Researcher: The surface this nanobody covers on cystatin A runs from the N-terminal segment and helix across strands and loops.

The target sequence is MIPGGLTDAKPATPEIQEMVNKFKTQLEEETNENYEEFEAVEYKTQVVAGINYYVKVRVGEDRYIHMKIFKPLPGQNQDLVLSGYQIDKSKNDELIGFQ

The starting binder is QVQLVESGGGLVQPGGSLRLSCAASGFEGYDISDILMGWFRQAPGQGLEAVAAINGDGSNTYYADSVKGRFTISRDNSKNTLYLQMNSLRAEDTAVYYCAADNILSIGASEDDWYWGQGTLVTVSS

Predicted starting complex, target first:
Amino acid sequence: MIPGGLTDAKPATPEIQEMVNKFKTQLEEETNENYEEFEAVEYKTQVVAGINYYVKVRVGEDRYIHMKIFKPLPGQNQDLVLSGYQIDKSKNDELIGFQ
Amino acid sequence: QVQLVESGGGLVQPGGSLRLSCAASGFEGYDISDILMGWFRQAPGQGLEAVAAINGDGSNTYYADSVKGRFTISRDNSKNTLYLQMNSLRAEDTAVYYCAADNILSIGASEDDWYWGQGTLVTVSS
């Protein structure tokens, strides 16, 4: 369990949607599923040696995925990284920290 | 347009203290509680080092090991101002210190993904 430090949940923005879209194909390959719906609905952030974005993504009726995306601090020529995900979440499952 | 303006740098003796300020403007339309801010420094001939960071509501902070216990980051969102209290300063703290804010509109992790101030010089010397 990752200690606290997540913000309150915020509604997803077009920028957050763009962020998760970068990883849609990777996620589909890893879960062996094609997602016809892929709508970010809310997110939380966590300060580490960068920023962890935990994003709740709707992929169907009462079907959600929690995605963890890491944004490194400046000084590195590195892109965002999909650090992990949890499938089979429901609408009311709260975003919480995970590895 | 987002602007970050640092102040408070200068010459100080080892063991001394300085307080850096960063005035932020141009964040119209942003939820300031979503804007992570931080202090970074660059010594001559060295790369950029993250010194400290603080999340939007001030509830979570990060410090580089080299400054833990000596530096304190804080923010006053009513004034759109970020602070760095630097105590017990050492010669190796000599650097240009930069204020930076997370550019949530960018999806990359390069320096272009952040808004940056102009820098303020801190010199720790006898």

Modeller: The binder packs against a hydrophobic patch formed by target V47, I51, L73 and P74, while its CDR3 loop reaches the helix. All structures and binding effects here are model predictions, and experiments might show otherwise. Each step is compared with the reference, the best design so far.

Researcher: Does N60S+S106R reduce the binder's affinity for the target?

Modeller: No, predicted affinity stays about level. In CDR2, S60 keeps the hydrogen bond to target G5's backbone but loses the packing against G5 and V47. In CDR3, residue 106 only grazes target K71 either way, and I107 loses contact with target E18.

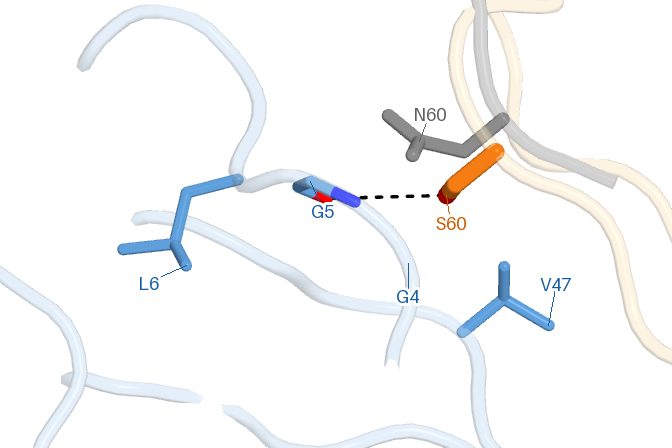
N60S near target G5 and V47, with the old side chain gray, the new one orange and target residues blue. Dashes in these pictures mark polar contacts in a single prediction; the text counts only contacts that most of the models share.

Researcher: Does binding survive L105R+G108Q intact?

Modeller: Yes, it is predicted to. In CDR3, arginine lies against target E15 as leucine does, with no evident reward for the opposite charge. Residue 108 trades a glancing contact with target K71 for one with K22.

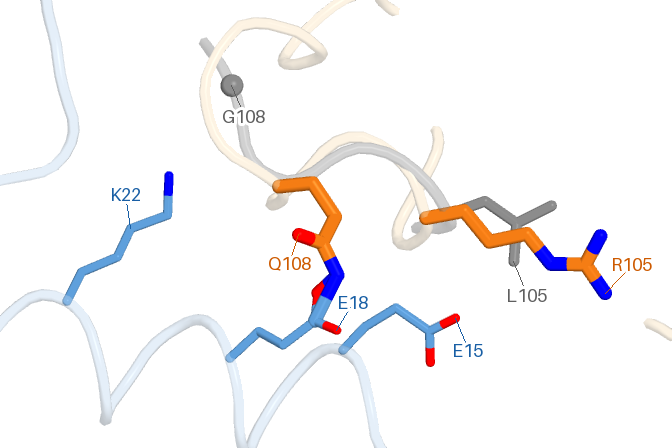
L105R+G108Q near target E15, E18 and K22, with the old binder laid onto the new pose.

Researcher: Is binding preserved, improved or reduced following I107V?

Modeller: Preserved, in the prediction. The shorter CDR3 side chain meets target E15 and M19 instead of E18 and K22, so the helix seems to accommodate either branched residue.

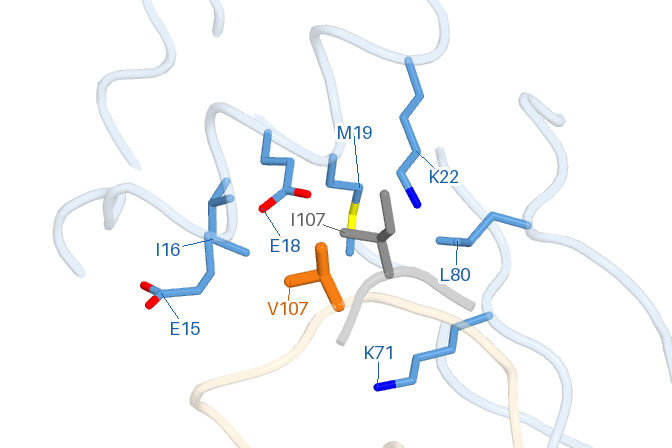
I107V near target E15, E18, M19 and K22.

Researcher: Which direction does binding move with N60S alone?

Modeller: Predicted binding stays flat. Here serine retains asparagine's contacts, adding packing against target G4 and a hydrogen bond to V47's backbone. Extra contacts need not make a better design.

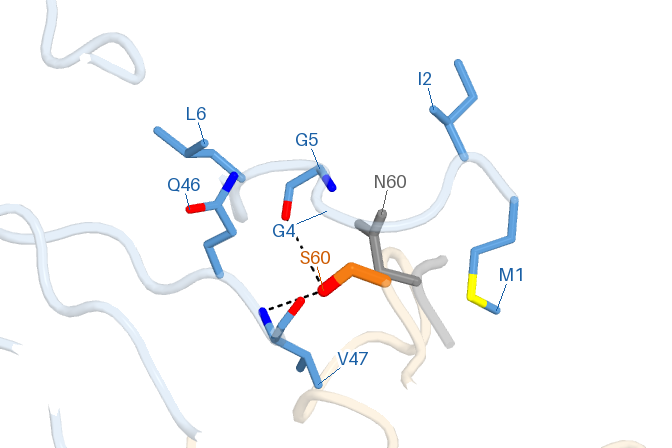
N60S near target G4, G5 and V47.

Researcher: Should I expect Y62W to leave binding intact, or change it?

Modeller: Expect it to stay intact. Either aromatic ring at this CDR2 position covers target V48, A49 and L73, although binder A109 loses contact with target D79.

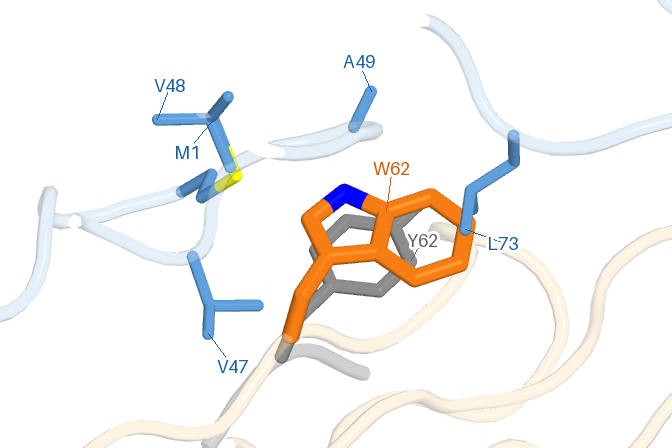
Y62W near target V48, A49 and L73.

Researcher: Is E111D harmful or helpful to the complex?

Modeller: Neither, as modelled. This CDR3 glutamate only brushes target P74 and G75, and the shorter aspartate makes no lasting contact, so there seems little to lose.

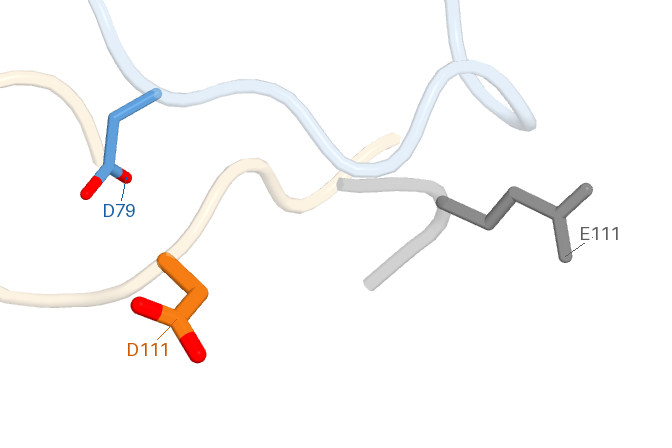
E111D with target D79, the old binder laid onto the new pose.

Researcher: Does Y62W+L105V reduce affinity?

Modeller: No, computed affinity is much the same. Tryptophan again covers tyrosine's patch, while valine hardly reaches target E15, suggesting that close packing there is dispensable in this design.

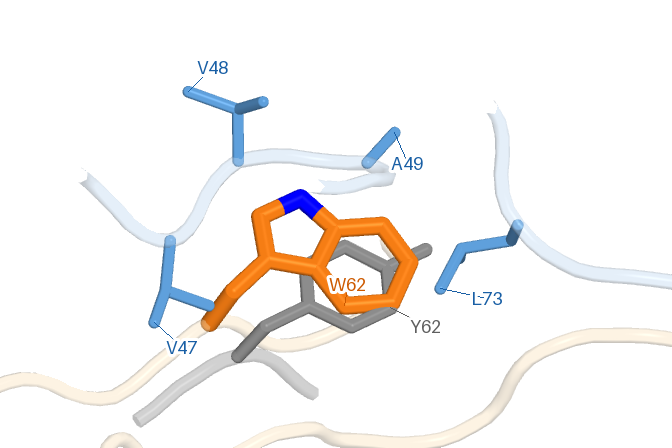
Y62W near target V47, V48, A49 and L73.

Researcher: Does binding survive Y62V+S106Q intact?

Modeller: No, it is predicted to weaken. In the reference, binder Y62 covers target V48, A49 and L73, and S106 grazes target K71. The variant cannot be placed reliably, so its contacts are unknown. Losing the aromatic ring is a plausible cause, but neither replacement is isolated.

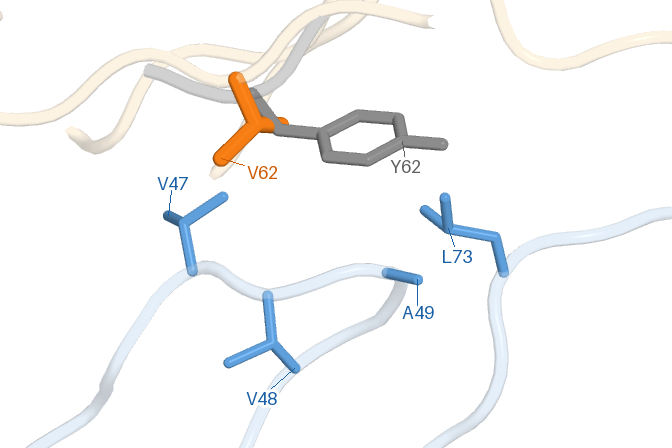
Y62V near target V48, A49 and L73, with the variant laid onto the earlier design's pose.

Researcher: Is binding preserved, improved or reduced following D31R+L105R?

Modeller: It is predicted to be preserved. Residue 31 in CDR1 has no stable contact with either charge. Residue 105 loosens against target E15, and binder N55 loses target V47, at no apparent cost. The starting design remains the reference.

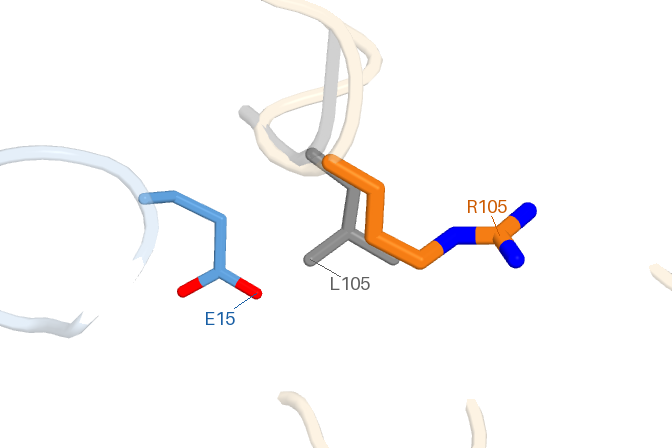
L105R near target E15.

Researcher: Which direction does binding move with E111F?

Modeller: Upward, by a large predicted margin. Where glutamate skims target P74 and G75, phenylalanine rests against P74, and aromatic rings generally suit proline. Elsewhere, binder I104 gains packing against target I51 and a backbone hydrogen bond to Y53, which loses its bond to binder D102. Binder L105 also reaches target I16. The benefit may therefore come partly from CDR3 settling differently. This becomes the reference.

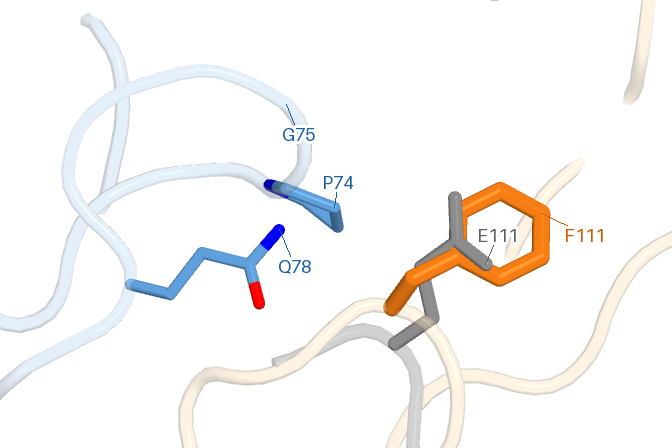
E111F near target P74, G75 and Q78.

Researcher: Should I expect I32E+G108S to leave binding intact, or change it?

Modeller: Expect a large change for the better. The contacts do not explain it: residue 32 in CDR1 has no stable target partner before or after, and residue 108 still only grazes target K71. Neither replacement can take the credit alone, and both join E111F in the reference.

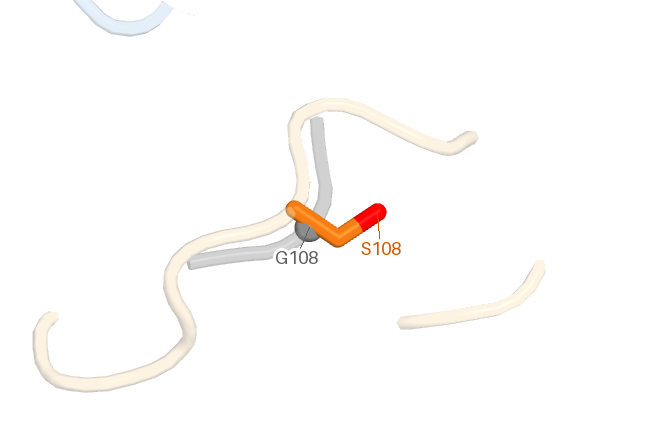
G108S, with no target residue close enough to be drawn.

Researcher: Is W114Y harmful or helpful to the complex?

Modeller: Harmful, in the prediction. This CDR3 tryptophan spans target L73 and P74, whereas tyrosine keeps only P74. The smaller ring probably covers too little of that hydrophobic loop.

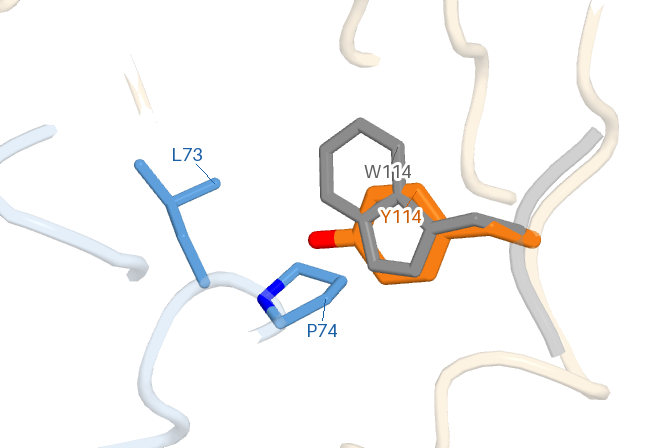
W114Y near target L73 and P74.

Researcher: Does W114L reduce affinity?

Modeller: Yes, predicted affinity falls sharply. Leucine also keeps target P74 and loses L73. Binder N103 gains a backbone hydrogen bond to target K71, while binder N55 loses target V47. Taken with tyrosine's milder loss, this suggests that both size and a flat aromatic face matter.

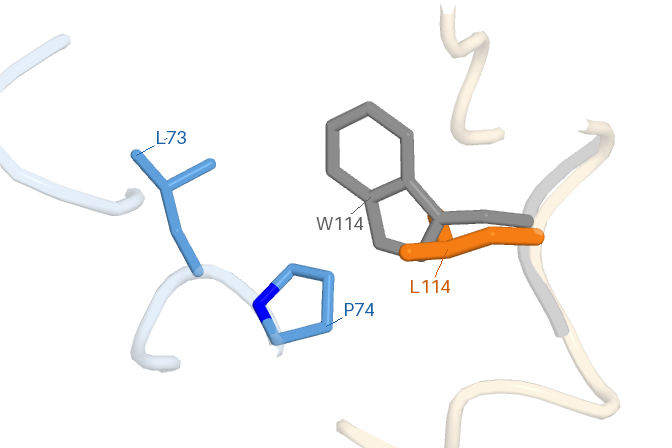
W114L near target L73 and P74.

Researcher: Does binding survive I104E intact?

Modeller: No, modelled binding weakens. Glutamate keeps this CDR3 position's packing against target I51 and backbone hydrogen bond to Y53, and adds a backbone bond to K71. The cost of placing a charge beside hydrophobic I51 may outweigh that addition.

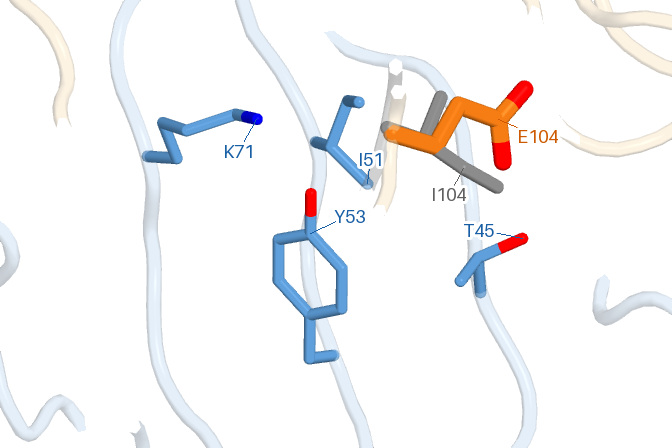
I104E near target I51, Y53 and K71.

Researcher: Is binding preserved, improved or reduced following D31E+L105M?

Modeller: Preserved, as computed, so the reference stands. Residue 31 loses a faint contact with target K10. Methionine keeps leucine's contacts with target E15, I16 and Y43 and adds T13, apparently an equivalent hydrophobic fit.

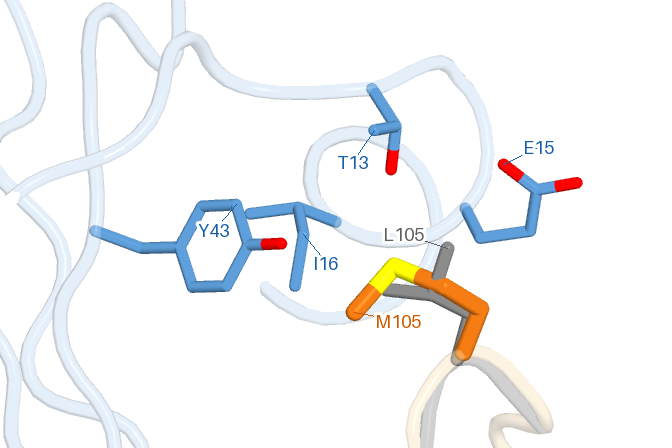
L105M near target T13, E15, I16 and Y43.

Researcher: Which direction does binding move with N60T+S106W?

Modeller: Steeply downward, in the prediction. Binder N60 hydrogen-bonds to the backbone of target G5 and V47 and lies against V47, while threonine merely rests against G5. Residue 106 keeps its backbone bond to target K71. The lost bonds may be responsible, but tryptophan's bulk could also contribute.

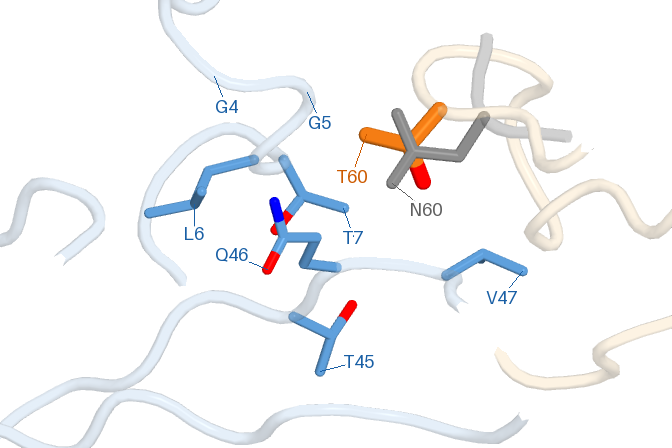
N60T near target G5 and V47.

Researcher: Should I expect L36A to leave binding intact, or change it?

Modeller: Expect a large change for the worse. This CDR1 leucine fits against target V47 and I51, whereas alanine scarcely reaches I51, probably leaving a gap over the hydrophobic strands.

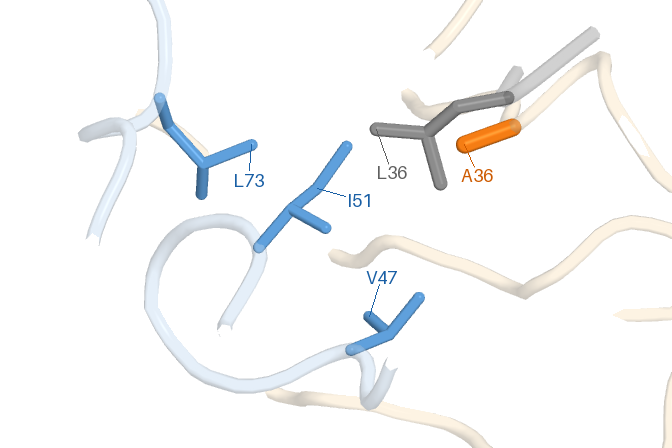
L36A near target V47, I51 and L73.

Researcher: Which design comes out best overall?

Modeller: The one carrying I32E+G108S+E111F, which is predicted to bind far better than the start and has a confidently modelled interface.

Its sequence is QVQLVESGGGLVQPGGSLRLSCAASGFEGYDESDILMGWFRQAPGQGLEAVAAINGDGSNTYYADSVKGRFTISRDNSKNTLYLQMNSLRAEDTAVYYCAADNILSISASFDDWYWGQGTLVTVSS

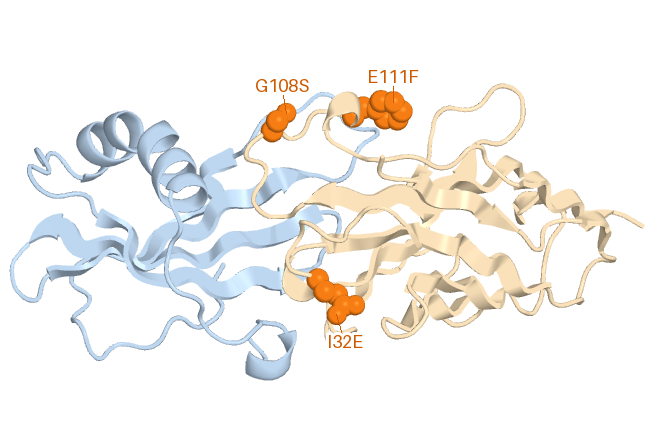
The whole final complex, with the target pale blue, the binder pale orange and the side chains of I32E+G108S+E111F as orange spheres.

Researcher: What does this target want from a binder?

Modeller: The predictions favor substantial hydrophobic side chains over its strands and loops: binder L36 against target V47 and I51, I104 against I51, and W114 across L73 and P74, alongside framework F40, A50 and W116. Binder position 62 accepts tyrosine or tryptophan. They also favor F111, although its contact with target P74 is not a clear feature of the final complex, and E32 with S108, for reasons the contacts leave open.

Around that core, binder D34 and D102 form salt bridges with target K10 and K71 respectively, and N60 hydrogen-bonds to the target backbone, a role serine can fill in the starting design. Along the helix, binder 105 tolerates varied side chains, and 107 takes isoleucine or valine. The predictions argue against shrinking 36 or 114, putting an acid at 104, and the pairs Y62V+S106Q and N60T+S106W.